Interviewer: What surface does this minibinder cover?

Designer: A patch of strands, loops and helix on a flavin reductase family protein, where arginines and lysines mix with hydrophobic side chains.

Interviewer: The target sequence is: MKTRRNPSTLFLPKPVALISSAHAGRVNVMTAAWVNVVCMEPPQVAVAVRESRLTHEIIQASGEFVVNVPSHDLWRAVDMCGMVSGRDQDKFALAGLTRERAAEVAAPMVAECPLNIECRVSASLPLGSHTLFVGMVLAVHLEEDCMGEKGSIKVESFRPYVLNHREYWSMGRRLGSFGETAAELEVIP

The 85-residue starting binder is: MPDYEELKEKLEEYLEDEDFADELFEEAKKEANKTKNREIRRLLILIAKYLGDDKGYGKDFDGPLDAEEFREIVAEAIEEIEEEM

Structure prediction before any mutation:
């Protein structure tokens, strides 16, 4: 039996990423859970950012950002980046994170994150409390230890994790492969 | 020394009427630095950062808390304070 709840943003699981940005000598990194791939061709990601955030100002001005996807070992630094404003502190120093020069954008990459996605804003949509920034993917960087033979991804080397409600959770065991059930389908002539 | 009686009262007032948000914000900020209970301090800091977000006292993490999840944090703070009282 289900219980009806008021309208809310309840969604499980959520990804967690660090969003870095830079403009005119200002640099910030923030934590985001409302981030995902939203388009295949061209490849695009989206992130929702509250209008009061320093990152909102910087992205509005620069038209660029980097999505930095952490491994589960980085969860404390990710949590720390979400607890303070970049207007008040140097968050890279506070969280022990290292800036790395990006290839296509002025925003830095977070060196400790095994995946970095460089983005140029292709659209922005004010939604109310948040602006949805849609970013055209310009470059993807993946830690070499996460790459298998023939370009496959070694998920167990990446060690992804999620935000479940108000808790950070590592991944459990592998359940199966995408499309595994296709062999169970009846072929219709 | 934290004033848990007054703090609990303001937490409860907020759950009944969100017009008390500013009073709770100021009380949570004040009491967060006075309590030695780590969990109460964590909850009060989260409360202050949520309620003070549009006042420049905010956080830099979009996505984990909405109004329903925030009410859970307020209720949790009441429970933790009751255990200390």
């Amino acid at each position: 039996m289900k219980t009806r709840r008021n309208p809310s943003t309840l969604f499980l699981p959520k990804p967690v990423a660090l969003i870095s940005s830079a403009h005119a000598g200002r640099v910030n990194v923030m934590t985001a859970a409302w981030v995902n791939v939203v388009c295949m061709e061209p490849p695009q990601v989206a992130v929702a950012v509250r209008e009061s955030r320093l990152t909102h100002e910087i992205i509005q001005a620069s038209g660029e950002f980097v999505v930095n996807v952490p491994s589960h070992d980085l969860w404390r630094a990710v949590d720390m980046c979400g607890m303070v404003s970049g207007r008040d502190q140097d968050k890279f120093a506070l969280a022990g994170l290292t800036r790395e020069r990006a290839a296509e954008v002025a925003a830095p990459m977070v060196a400790e994150c095994p995946l970095n996605i460089e983005c140029r804003v292709s659209a922005s949509l004010p939604l109310g409390s948040h602006t949805l920034f849609v970013g055209m993917v310009l470059a993807v960087h993946l830690e070499e230890d996460c790459m298998g033979e023939k370009g496959s991804i070694k998920v167990e080397s990446f060690r992804p994790y999620v935000l479940n409600h108000r808790e950070y959770w590592s991944m459990g065991r592998r359940l199966g492969s995408f499309g595994e059930t296709a062999a169970e389908l009846e072929v219709i002539p | 020394m934290p004033d848990y009686e007054e703090l609990k009262e303001k937490l409860e007032e907020y759950l009944e009427d969100e017009d008390f948000a500013d009073e709770l914000f100021e009380e949570a900020k004040k009491e967060a630095n006075k309590t030695k209970n780590r969990e109460i301090r964590r909850l009060l800091i989260l409360i202050a950062k949520y309620l003070g977000d549009d006042k420049g006292y905010g956080k830099d993490f979009d996505g984990p808390l909405d109004a329903e999840e925030f009410r859970e944090i307020v209720a949790e703070a009441i429970e933790e304070i009751e255990e200390e009282m």

How certain is the evidence?

Designer: Structures and binding outcomes alike are computed, so experiments might show something different. Each round modifies the reference, meaning the best design so far, and is compared with it.

Interviewer: How does the binder fare with D60H/D62I/E69N/E72F?

Designer: Predicted binding is far weaker, with no reliable placement on the target. In the reference, binder loop residues Asp60 and Asp62 pair with target Lys91 and Arg53, while Glu69 and Glu72, on helix 4, hydrogen-bond to target His165. Removing acids from beside a basic surface is plausibly costly, but no substitution can be singled out.

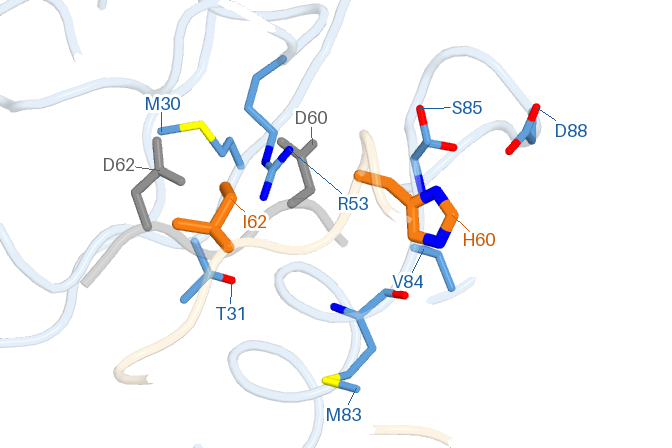
D60H/D62I near target Met30, Thr31 and Arg53, with old side chains gray, new ones orange and target residues blue. In every panel, a dashed line is a polar contact in that particular model; the text counts only contacts that most of the models share.

Interviewer: What about E72K?

Designer: Predicted binding is essentially unchanged, so the start remains the reference. Binder Glu72 has salt bridges to target Arg5 and Arg166, plus its bond to His165. Lysine gives these up and puts a positive charge near Arg5. That tolerance suggests these contacts contribute little overall.

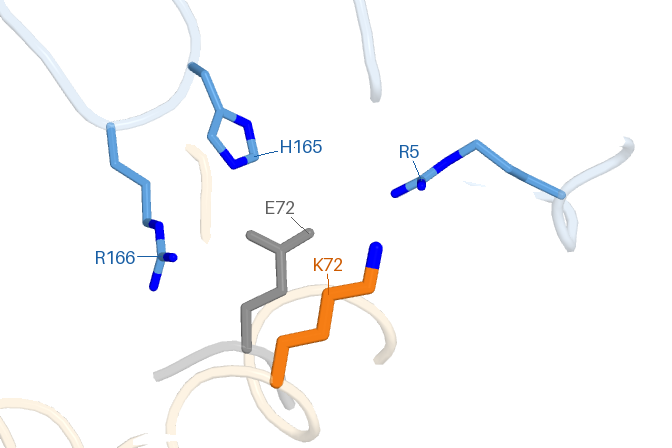
E72K with target Arg5, His165 and Arg166.

Interviewer: And K59R, in the loop?

Designer: It is predicted to bind far better and becomes the reference. Arginine keeps lysine's backbone hydrogen bond to target Arg53, still sits near that like charge, and loses the packing against target Met83. Elsewhere, binder Pro64 and Glu69 gain packing on target Leu163 and Arg166, while hydrogen bonds to target Trp34 and His165 disappear. These exchanges don't readily explain so large a gain.

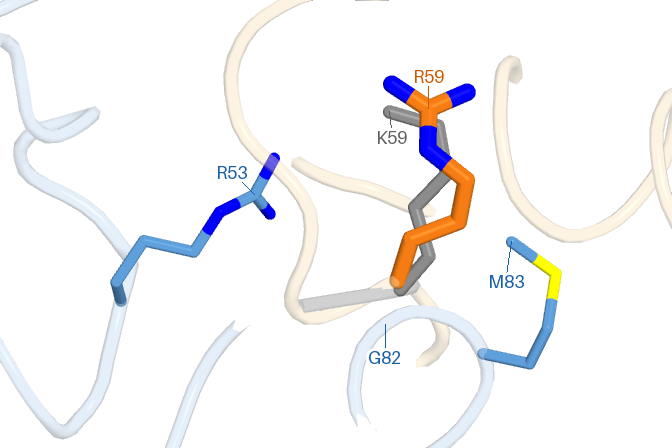
K59R beside target Arg53, Gly82 and Met83.

Interviewer: With Arg59 in place, what does D60I do?

Designer: The modelled interface deteriorates sharply. Binder Asp60 hydrogen-bonds to target Asn28, rests against Met30, pairs with Lys91, and makes backbone bonds to Thr31 and Gly82. Isoleucine instead lies against target Met83, its backbone bonding to Arg53. A hydrocarbon side chain cannot replace the carboxylate's polar interactions, which probably hold the loop in register.

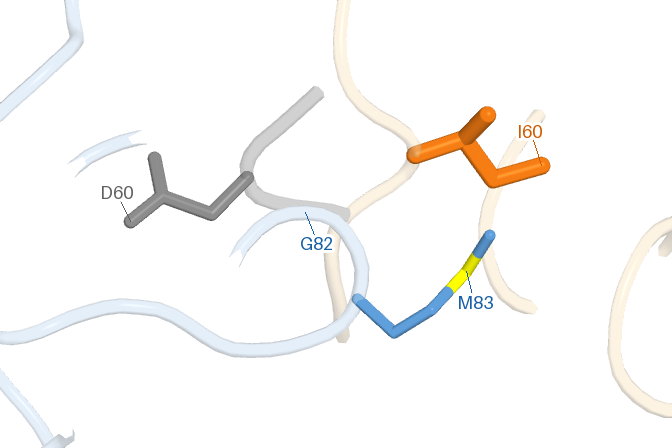
D60I near target Gly82 and Met83, with the old binder overlaid on the new pose.

Interviewer: What happens with D62E?

Designer: It is expected to help, and it is carried forward. Like aspartate, binder Glu62 forms a salt bridge with target Arg53, hydrogen-bonds to His130 and the Arg50 backbone, and pairs its own backbone with Thri31's and Ala33's. Its packing against target Met30, Val49, Arg50 and Arg53 now extends to Ala32. The extra methylene may fill the site better while preserving the charge.

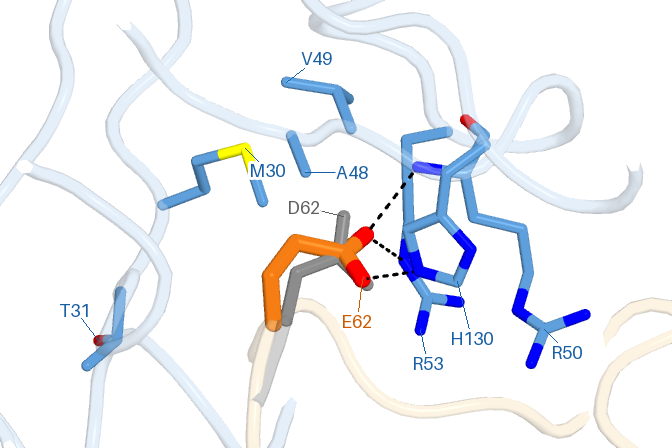
D62E among target Met30, Val49, Arg50, Arg53 and His130.

Interviewer: How about L46M/D60G/F61Q/D66L?

Designer: This is predicted to bind far worse, and its position is uncertain. The substitutions remove the binder's Asp60 carboxylate, the Phe61 ring lying against target Met83, Leu163 and Tyr168, and the Asp66 side chain bonding to target Thr9. Binder Leu46 only grazes Met83 beforehand. Polar and hydrophobic losses could both contribute.

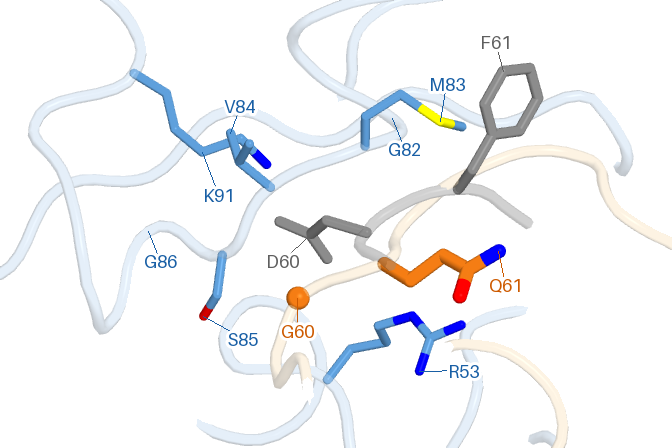
D60G/F61Q with target Arg53, Gly82, Met83 and Lys91.

Interviewer: And D60Q/E62F/P64I/E69S?

Designer: Predicted binding is much weaker, and no dependable complex emerges. The binder loses the loop acids that pair with target Lys91 and Arg53, a plausible cause. However, the residues touching target Leu163, His165 and Arg166 change too, so the blame cannot be divided.

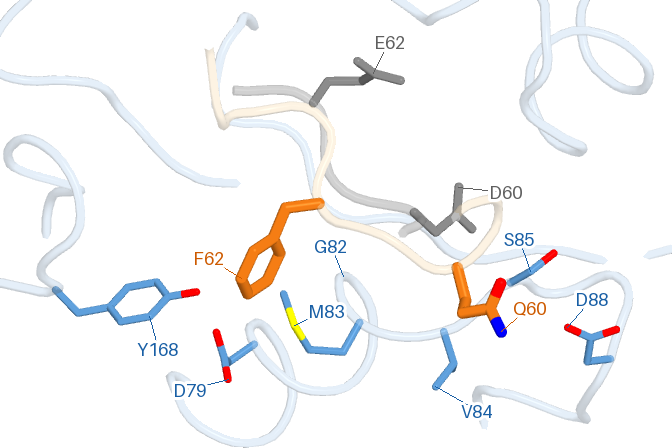
D60Q/E62F overlaid on the earlier design's pose, near target Gly82, Met83 and Tyr168.

Interviewer: What comes of D19S/R59G/P64F/E69D?

Designer: The modelled interface improves, and all four substitutions enter the reference. Where binder Pro64 touches only target Leu163, phenylalanine also reaches Thr31, Ala33 and Tyr168, a largely nonpolar patch suited to a ring. Binder Asp69 gives up packing on target His165 but gains a salt bridge to Arg166. Binder Gly59 keeps the backbone bond to target Arg53 without the neighbouring positive charge, and position 19 has no lasting contact either way. This round alone can't apportion credit.

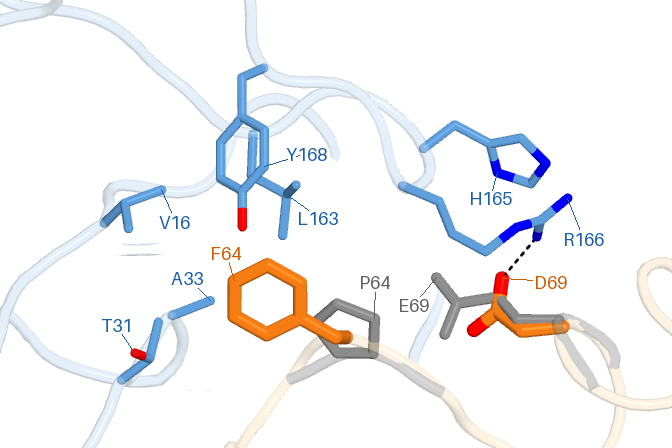
P64F/E69D with target Thr31, Ala33, Leu163, Arg166 and Tyr168.

Interviewer: What does A67E do on helix 4?

Designer: It is expected to make little difference, and it isn't kept. Neither alanine nor glutamate engages the target steadily, so the added charge presumably has no partner there.

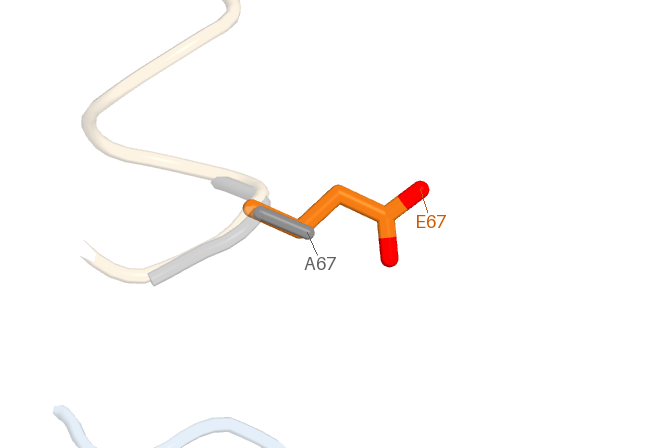
A67E, with no target residue close enough to draw.

Interviewer: And M1G/P2A/E62P/F64P?

Designer: That combination is expected to hurt badly. Binder positions 1 and 2 stay out of the interface. Pro62 merely brushes target Arg53 and Gly82, replacing glutamate's whole network, and binder Pro64 only skims target Thr9 and Trp34. Proline lacks both a charge and a backbone NH, so it seems ill suited to position 62, though its effect isn't isolated.

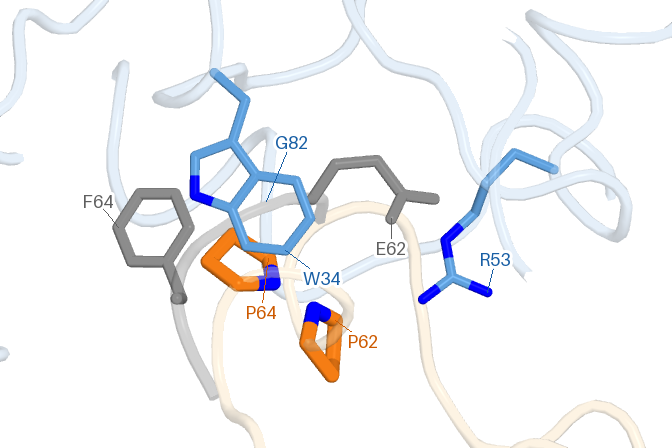
E62P/F64P near target Trp34, Arg53 and Gly82, with the old binder overlaid on the new pose.

Interviewer: How does D60T/F61N/F64R/I73Q fare?

Designer: It is predicted to bind much worse, without a trustworthy bound arrangement. Besides losing Asp60, the binder swaps hydrophobic side chains for polar ones: Phe61 against target Gly82 and Met83, Phe64 on the target's Leu163 patch, and Ile73 against target Arg166. Any of these could matter.

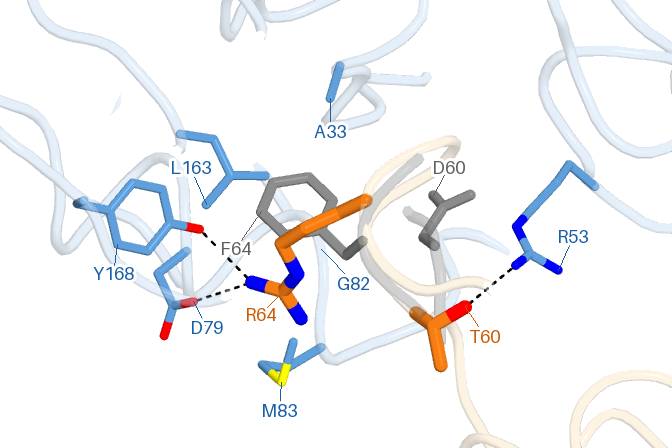
D60T/F64R with target Ala33, Arg53, Gly82, Leu163 and Tyr168.

Interviewer: What about D60T alone?

Designer: Predicted binding is far weaker, and the binder shifts. Threonine still touches target Met30 and keeps the backbone bond to Gly82, adding contacts with Cys81 and Arg53. But the links to target Asn28, Thr31 and Lys91 vanish. Together with D60I, this suggests that polarity alone is insufficient, and that aspartate's charge or shape matters.

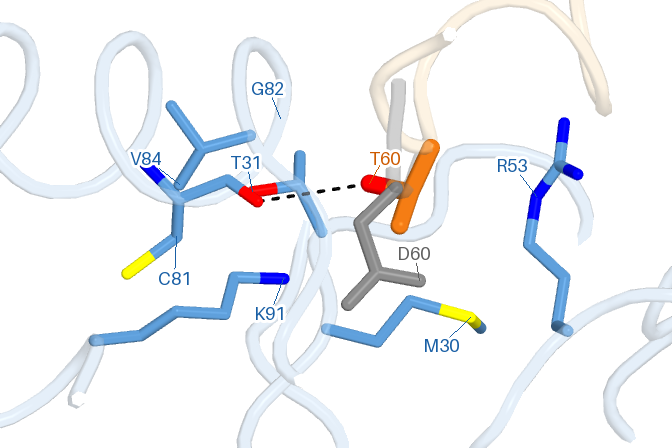
D60T among target Met30, Thr31, Arg53, Cys81, Gly82 and Lys91.

Interviewer: And F64P alone?

Designer: The modelled interface deteriorates greatly. Phenylalanine's packing against target Thr31, Ala33, Leu163 and Tyr168 gives way to glancing contact with Leu163, His165 and Arg166. Binder Phe61 moves onto target Thr31 and Leu163, apparently without compensating. Because this reverses just one of the four substitutions adopted together, it supports an important role for the ring in this reference.

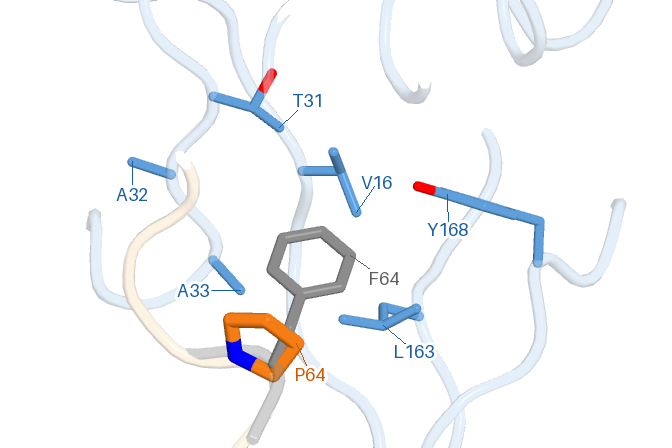
F64P beside target Thr31, Ala33, Leu163 and Tyr168.

Interviewer: What happens with E31Q, on helix 2?

Designer: Predicted binding stays about level, and the reference stands. Neither the acid nor the amide makes persistent target contact, which fits the lack of effect.

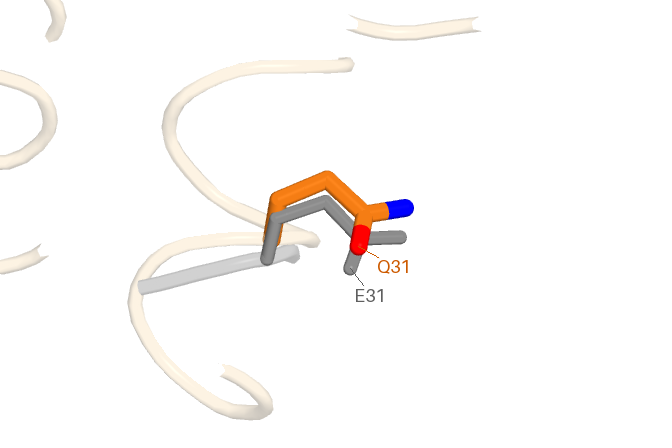
E31Q, with no target residue near enough to show.

Interviewer: And D53W, on helix 3?

Designer: It is predicted to bind worse. Binder Asp53 forms salt bridges with target Arg50 and Arg53, whereas tryptophan leans against Arg50 and Ser52. The added packing apparently doesn't repay the lost charge pairing.

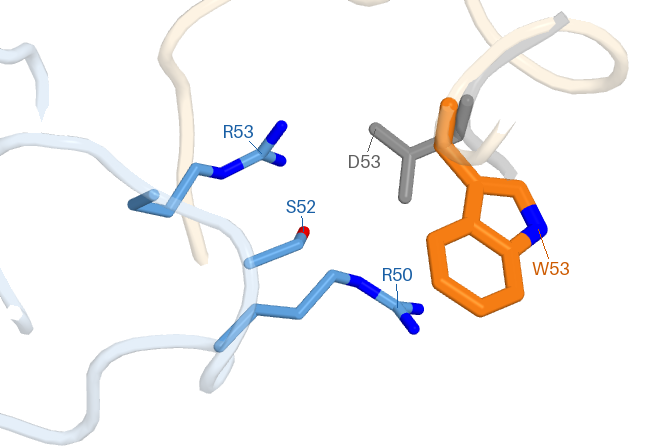
D53W with target Arg50, Ser52 and Arg53.

Interviewer: What about D60E/E62R/F64R/L65M?

Designer: It is expected to hurt severely, and the binder cannot be placed with confidence. Position 62 turns positive where it faces target Arg53, and a charged side chain replaces the binder's Phe64 ring. Its Asp60 lengthens, and its Leu65, which rests on target Arg166, also changes. Repulsion and lost packing are plausible causes, but whether D60E alone is tolerable remains unknown.

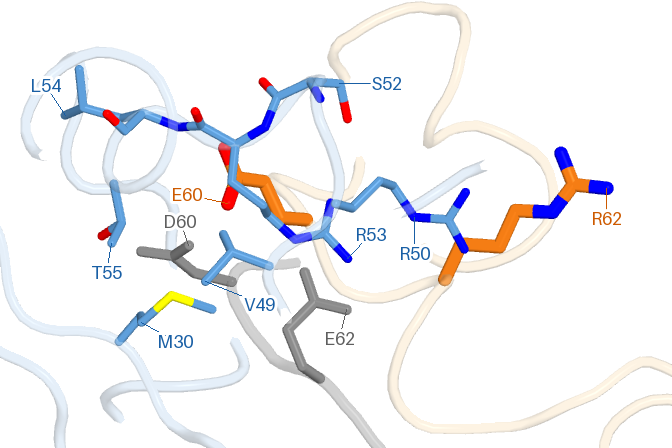
D60E/E62R overlaid on the earlier design's pose, near target Met30, Val49, Arg50 and Arg53.

Interviewer: Which design comes out best overall?

Designer: The one carrying D19S/K59G/D62E/P64F/E69D relative to the start. It is predicted to bind far better than the starting binder, with a confidently modelled interface.

Its sequence is: MPDYEELKEKLEEYLEDESFADELFEEAKKEANKTKNREIRRLLILIAKYLGDDKGYGGDFEGFLDAEDFREIVAEAIEEIEEEM

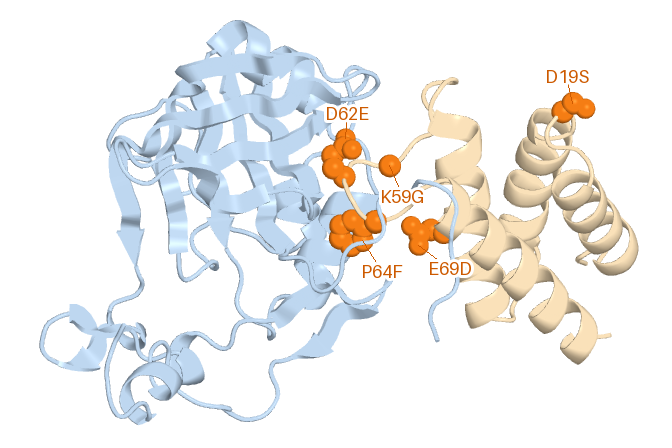
The whole final complex, with the target pale blue, the binder pale orange and side chains that differ from the start as orange spheres.

Interviewer: So what does this target want from a binder?

Designer: The predictions favor an interface carried by binder loop positions 60, 62 and 64. They favor aspartate at 60, meeting target Asn28 and Lys91; glutamate at 62, meeting target Arg53 and His130; and phenylalanine at 64, covering the target's Leu163 and Tyr168. Both acids also bond backbone to backbone with the target. Aspartate at binder position 53 appears to add support against the target's arginines. The binder's Gly59 and Asp69 belong to the best design, but their separate value is unknown, while its positions 31, 67 and 72 tolerate the single substitutions tried.

The predictions argue against isoleucine or threonine at 60, proline at 64, tryptophan at 53, and combinations that strip the loop of its acids or aromatic rings.